The surface this binder covers is an exposed β-strand edge and the partly hydrophobic patch beside it, near the N-terminus of a LiaF-like C-terminal domain-containing protein (cell wall-active antibiotics response) from a Chloroflexota bacterium. Every structure and binding outcome here comes from computation, not experiment.

Target: MEVDIDSMAAGWDLDLRNVNVRRLSVEGAVVDLKIQLPISAGETQVDVAAGVANVELVVPGGVSANIEIDSPLGSTQVDPNRFVETQEGFRSIRYSETGHRVDIDVEALSANVTVN

Starting binder, 64 residues: MKEIYKYMIQNKNPKEIISDEEAKELVQQLIKDFDDGKIPPSGDLTFYIKTDKGTAFRIRLKED

This is the structural model for those sequences.
């Protein structure tokens, strides 16, 4: 399934662990998003576009994540034992060798991103 | 659950009918029910929701 959420300012706490989602798009002027990502949906794309974004991503064990962040301001908090820094963000250490993966793209003027 | 179907059937922007917390729960339930095939597909489903605090949002659900 594909899901699009558009608002001016809203907070979301989504549990997608047992949901077969291919694409999620969340847009707004202010986006506060917590998302538990799919465990076994194959490939999932998550797009966040905001002026100000606060994003918490929960990546289940056994799922590869690639996280790209395009934001001139803000901060990122990741576990360095699970993720490595890339040119555009972070990704799982064994990204290319898993069957399930999530690609996350965050675009904002200011983004605070936490990856658990 | 009957109120969730009522909102979906009417597909309008109800004013001040749910709280911000109810809107979050509604969105989670819509996503889950759509994935489970409990909401009959008729192309793209779009919902316009306003809360009792004036927050407005659009959620669109689409089959793969």
């Amino acid at each position: 399934m594909e899901v699009d959420i558009d608002s001016m300012a809203a907070g979301w706490d989504l549990d997608l662990r047992n949901v077969n989602v291919r694409r999620l798009s969340v847009e707004g002027a202010v986006v506060d998003l917590k998302i538990q990502l799919p465990i076994s949906a194959g490939e999932t794309q998550v797009d966040v576009a905001a002026g100000v974004a606060n994003v918490e991503l929960v990546v289940p064990g056994g799922v590869s994540a690639n996280i790209e962040i395009d934001s001139p301001l803000g901060s990122t908090q990741v576990d360095p034992n699970r993720f490595v820094e890339t040119q555009e963000g972070f990704r799982s250490i064994r990204y290319s060798e898993t069957g399930h993966r999530v690609d996350i793209d965050v675009e904002a003027l200011s983004a605070n991103v936490t990856v658990n | 659950m009957k109120e969730i179907y009522k909102y979906m059937i009417q597909n309008k922007n109800p004013k001040e009918i749910i709280s911000d917390e109810e809107a979050k729960e509604l969105v989670q339930q819509l996503i889950k029910d759509f994935d489970d095939g409990k909401i009959p597909p008729s192309g793209d489903l779009t919902f316009y929701i306003k809360t009792d605090k004036g927050t407005a949002f659009r959620i669109r659900l689409k089959e793969d």

The binder's second strand pairs backbone to backbone with target Glu2, Asp4 and Asp6, while its second helix lies across target Met1, Val3 and Trp12. All swaps are in the binder, and each design is built on, and compared with, the best design so far.

## Design 1: Helix and tail

Q28N, F34L and D64N are predicted to destabilize the complex greatly. Binder Gln28 originally hydrogen-bonds to the backbone of target Asp15, Phe34 rests on target Met1, and Asp64 forms a salt bridge with target Arg22. The variant cannot be placed reliably, so the responsible swap is unknown.

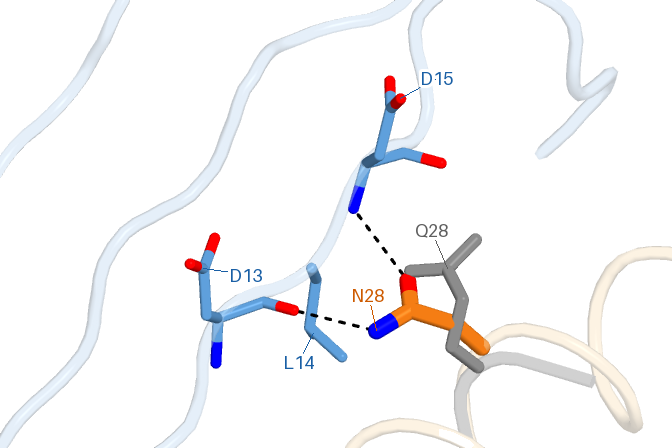
Q28N near target Asp13, Leu14 and Asp15, with the old side chain gray, the new one orange and target residues blue. In every panel, a dashed line is a polar contact in that particular model; only those that persist from model to model count as bonds in the text.

## Design 2: First helix and loop

With M8L, K15L and E16S, computed binding is essentially unchanged. None of these positions keeps a contact with the target before or after, which probably explains the tolerance. The swaps are not kept.

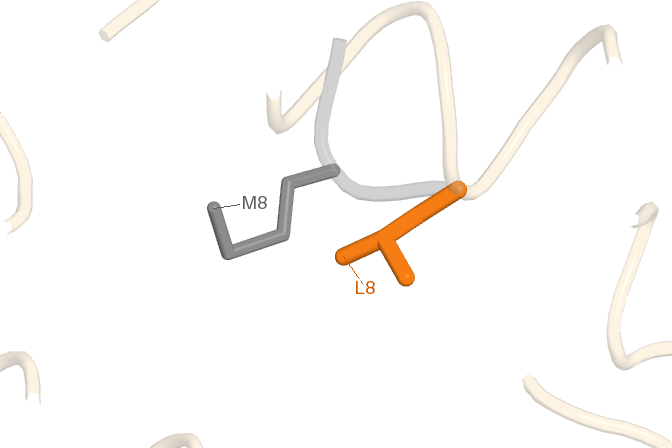
M8L, with no target residue close enough to draw.

## Design 3: Positions 34 and 58

Computed binding goes down sharply with F34I and R58K. Isoleucine offers target Met1 less surface than phenylalanine, and lysine may not reproduce binder Arg58's salt bridge to target Asp6. Either could matter, but the model finds no dependable arrangement to inspect.

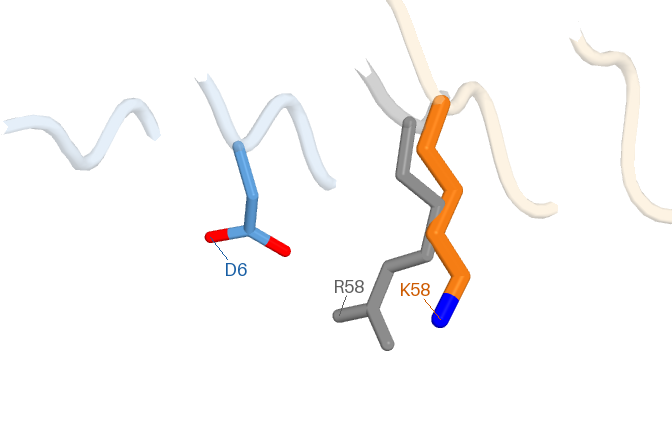
R58K beside target Asp6.

## Design 4: Middle of the strand

R60S with L61Q is predicted to destabilize the complex severely. The strand pairing slips: binder position 60 bonds to the backbone of target Glu2 instead of Asp4, and binder Arg58 loses its backbone bond to target Asp6. Binder Leu61 covered target Val3, whereas glutamine only grazes Met1. Losing that hydrophobic anchor may let the strand slide.

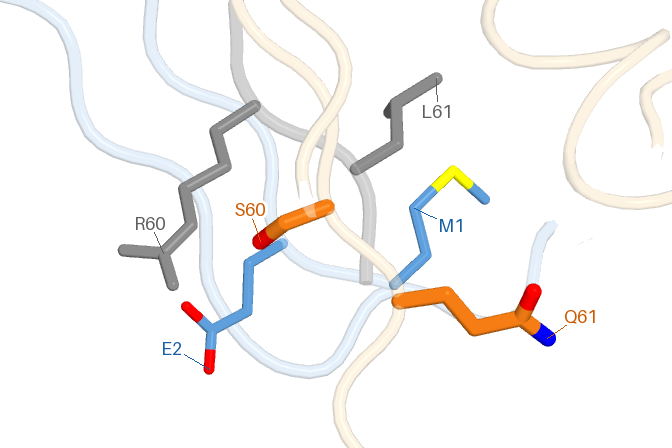
R60S and L61Q near target Met1 and Glu2.

## Design 5: Positions 24 and 27

K24Q and V27Y send computed binding far down, leaving the binder's placement uncertain. Binder Lys24 lay against target Gly11, and Val27 against target Trp12. Tyrosine may be too bulky for valine's space, though its effect is not isolated.

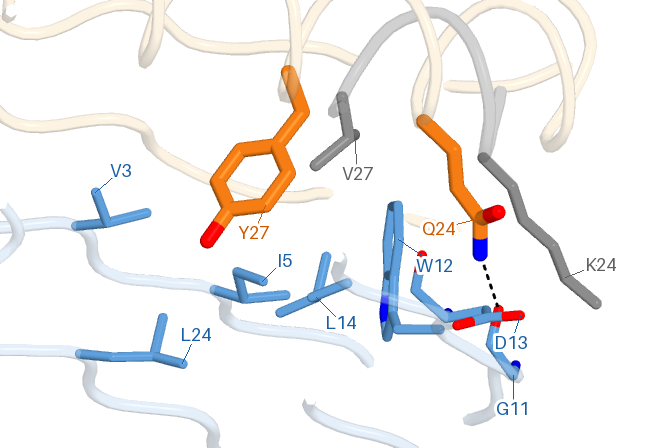
V27Y and K24Q near target Gly11, Trp12 and Leu14.

## Design 6: Positions 35 and 61

A large drop in computed binding follows D35Q and L61D, and no trustworthy complex emerges. Binder Asp35 had hydrogen-bonded to the backbone of target Asn20. L61D puts a charge where leucine covered target Val3, and burying an unpaired charge is usually costly.

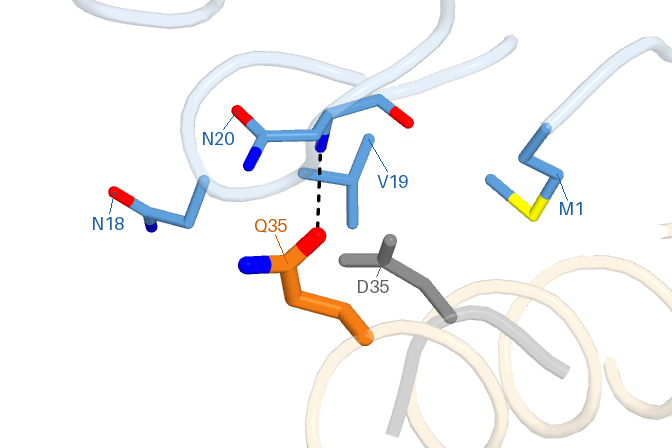
D35Q near target Met1, Val19 and Asn20.

## Design 7: Positions 31, 34 and 60

Together, I31K, F34L and R60Q are predicted to destabilize the complex strongly. Binder Ile31 sat on target Met1 and Val3, an unfriendly setting for lysine's charge, and the Phe34 ring beside Met1 is removed too. These explanations are tentative because the binding geometry is unresolved.

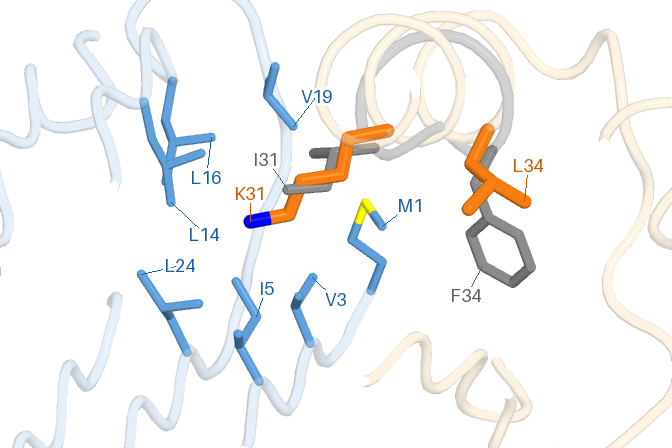
I31K and F34L near target Met1, Val3 and Val19.

## Design 8: Charges along the strand and tail

Computed binding goes down with R58L, R60I and D64Q. Binder positions 58 and 60 keep their backbone hydrogen bonds, which need no particular side chain. However, the salt bridges to target Asp6 and Arg22 disappear, as does position 64's hydrogen bond to target Met1, and binder Ile59 leaves target Val3. The lost polar contacts plausibly contribute.

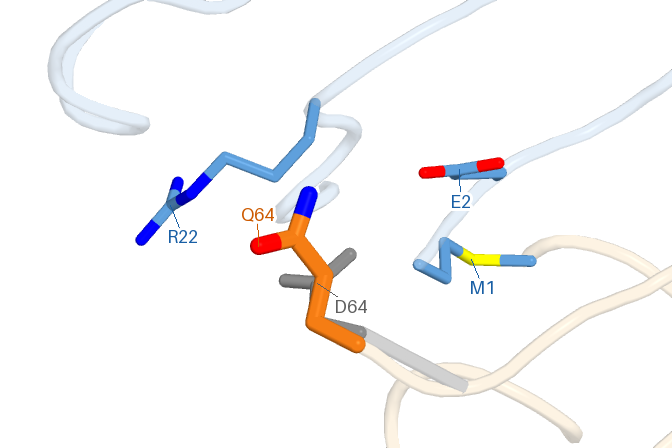
D64Q near target Met1, Glu2 and Arg22.

## Design 9: Positions 35, 57 and 59

D35W, F57W and I59H bring a steep fall in computed binding, with no clear docking position. Tryptophan at 35 gives up the carboxylate beside target Asn20, and at 57 adds bulk by target Trp12. Histidine brings polarity to target Val3 and Ile5. Crowding is a possible cause.

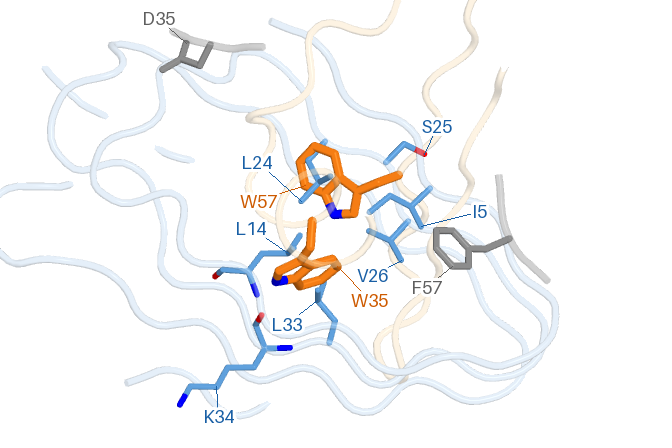
D35W and F57W, with target residues including Ile5, Leu14 and Leu24.

## Design 10: Positions 28, 34 and 61

The combination of Q28D, F34Y and L61M is predicted to destabilize the complex heavily. Aspartate at 28 could repel target Asp15, while the other swaps alter the hydrophobic cover over target Met1 and Val3. The modelled complex is too uncertain to separate these effects.

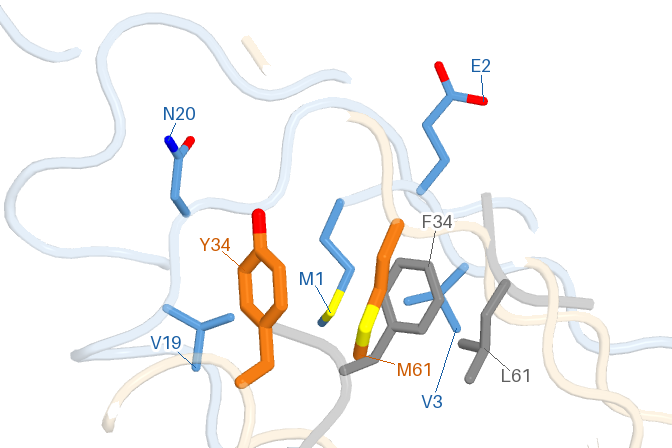
F34Y and L61M near target Met1, Val3 and Val19.

## Design 11: Positions 28 and 32

With Q28N and K32Q, computed binding goes up. Where binder Gln28 bonded to the backbone of target Asp15, the shorter asparagine bonds to the backbones of both Asp13 and Asp15 and touches Leu14. Binder Gln32 brushes target Asn18 and Val19, and Ile31 gains target Leu16.

The extra hydrogen bonding is a likely contributor, though neither swap is tested alone. Q28N also appears in design 1, so that loss probably involves its companions. Both swaps carry forward in the new best design so far.

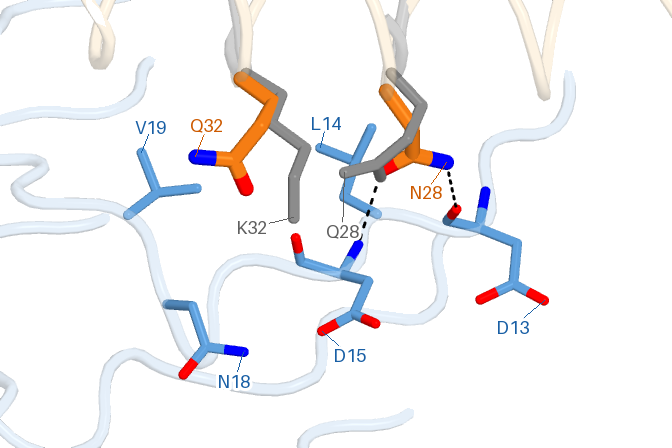
Q28N and K32Q near target Asp13, Leu14, Asp15, Asn18 and Val19.

## Design 12: Positions 31, 56 and 58

I31N, A56S and R58K drive computed binding far down, and the fit becomes indeterminate. Binder Ile31 was nestled among target Met1, Val3, Leu16 and Val19, where polar asparagine seems ill suited. Binder Ala56 had only glancing contacts. R58K recurs from design 3, again without being isolated.

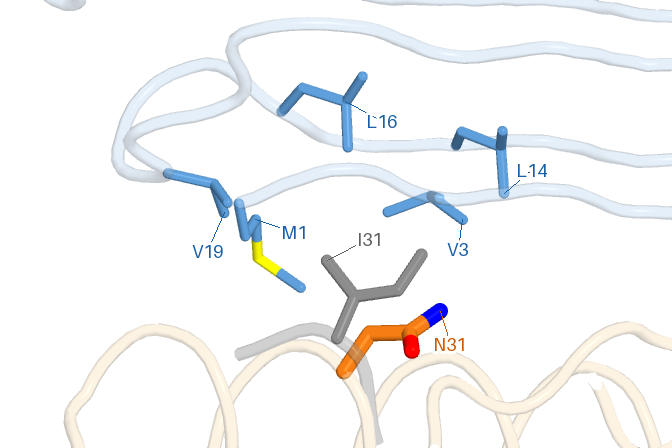
I31N near target Met1, Val3, Leu16 and Val19.

## Design 13: Positions 27, 59 and 62

A major destabilization is predicted for V27M, I59W and K62W. Larger side chains replace binder Val27 at target Trp12, Ile59 at target Ile5, and Lys62 at target Glu2. They may hold the partners apart, but there is no credible structure to check this against.

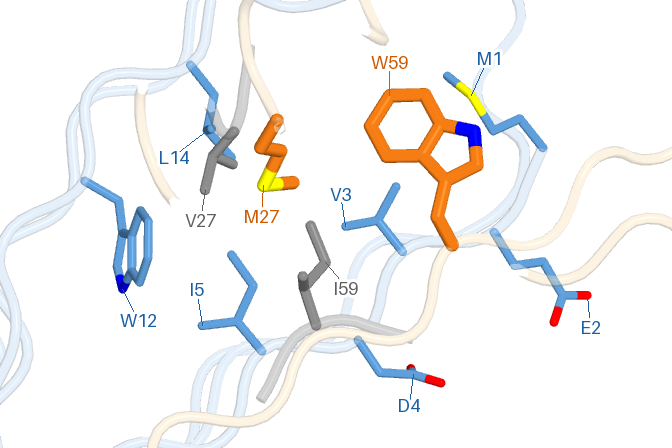
V27M and I59W near target Val3, Ile5 and Trp12.

## Design 14: Positions 55 and 59

Computed binding goes down with T55I and I59L. Binder position 55 still skims target Ala9 and Ala10, and position 59 still meets target Ile5, so the contacts do not explain the decline. Leucine's weaker preference for strands might play a part.

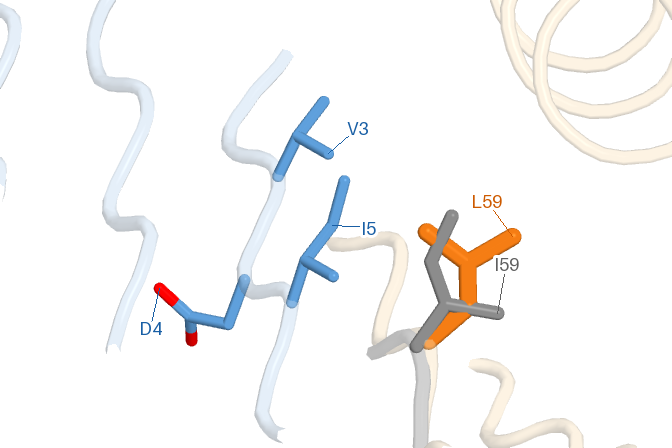
I59L near target Val3, Asp4 and Ile5.

## Design 15: Positions 24, 56 and 57

K24R, A56N and F57T are predicted to stabilize the complex. Binder Thr57 keeps phenylalanine's contacts with target Ser7 and Trp12 and adds a hydrogen bond to Ser7, which binder Thr55 now bonds to as well. Binder Arg24 reaches target Trp12 besides Gly11, Asn56 stays peripheral, and Ile31 loses target Leu16.

A small, strand-favoring side chain with a hydroxyl seems to suit this partly polar spot. All three swaps join the best design so far.

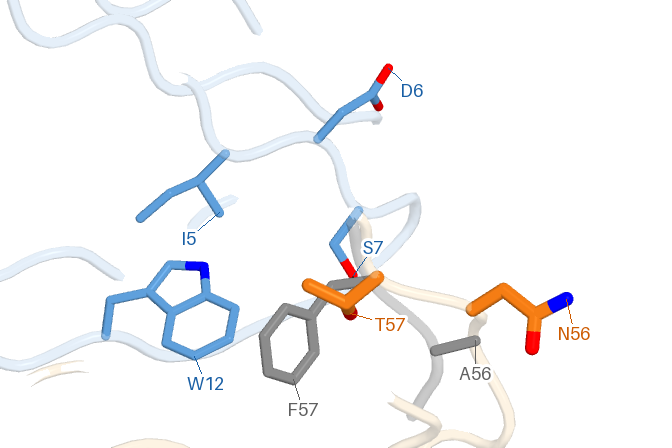
F57T and A56N near target Ile5, Asp6, Ser7 and Trp12.

## Design 16: Positions 57 and 63

T57F with E63K makes computed binding go down sharply. Restoring phenylalanine removes the hydrogen bonds from binder positions 55 and 57 to target Ser7, and binder Arg24 leaves target Gly11. Binder Lys63 only brushes target Met1, while Asp64 regains its salt bridge to target Arg22. This supports a role for Thr57, although E63K may share the blame.

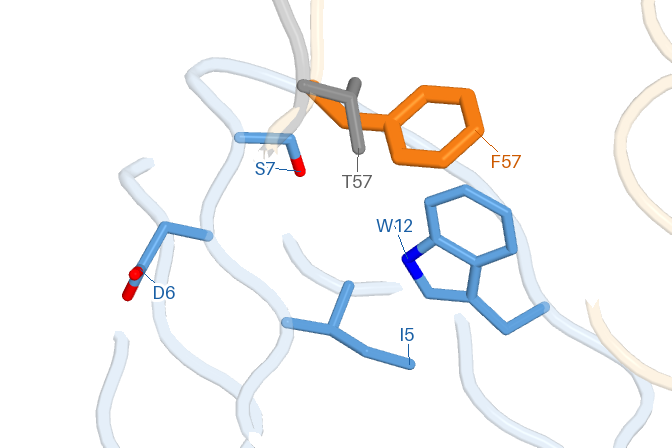
T57F near target Ile5, Asp6, Ser7 and Trp12.

## What this target wants

The overall best is design 15, carrying K24R, Q28N, K32Q, A56N and F57T. Its computed binding is far above the starting binder's, and its interface is predicted with confidence.

Final binder: MKEIYKYMIQNKNPKEIISDEEARELVNQLIQDFDDGKIPPSGDLTFYIKTDKGTNTRIRLKED

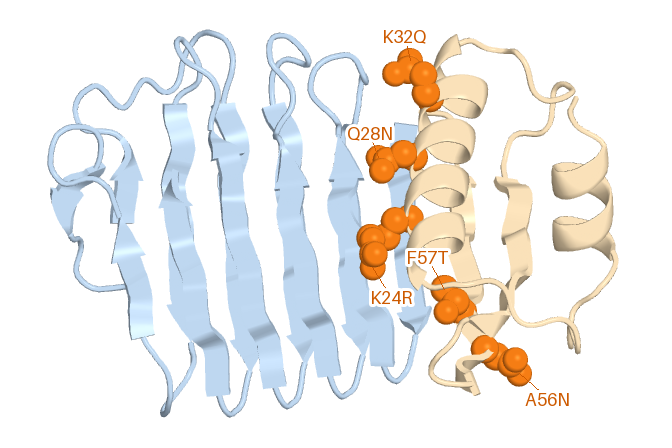
The final complex, with the target pale blue, the binder pale orange and side chains that differ from the start as orange spheres.

The predictions favor a strand held in register, with binder Arg58, Arg60 and Lys62 pairing with the backbones of target Asp6, Asp4 and Glu2, and Arg58 adding a salt bridge. Alongside it, they favor hydrophobic side chains: binder Ile31, Phe34, Ile59 and Leu61 over target Met1, Val3 and Ile5, and compact Val27 against target Trp12.

Around that core, they favor short hydrogen-bonding groups: binder Asn28 for the backbone of target Asp13 and Asp15, Asp35 for that of Asn20, Asp64 for that of Met1, and Thr55 and Thr57 for target Ser7. Binder Arg24 lies along target Gly11 and Trp12.

Because the swaps come in groups, the cautions are inferences. The predictions argue against polar or charged side chains at binder positions 31 and 61, extra bulk at 27 and 59, large aromatics at 57, replacing Phe34, and stripping the charges from the strand and tail.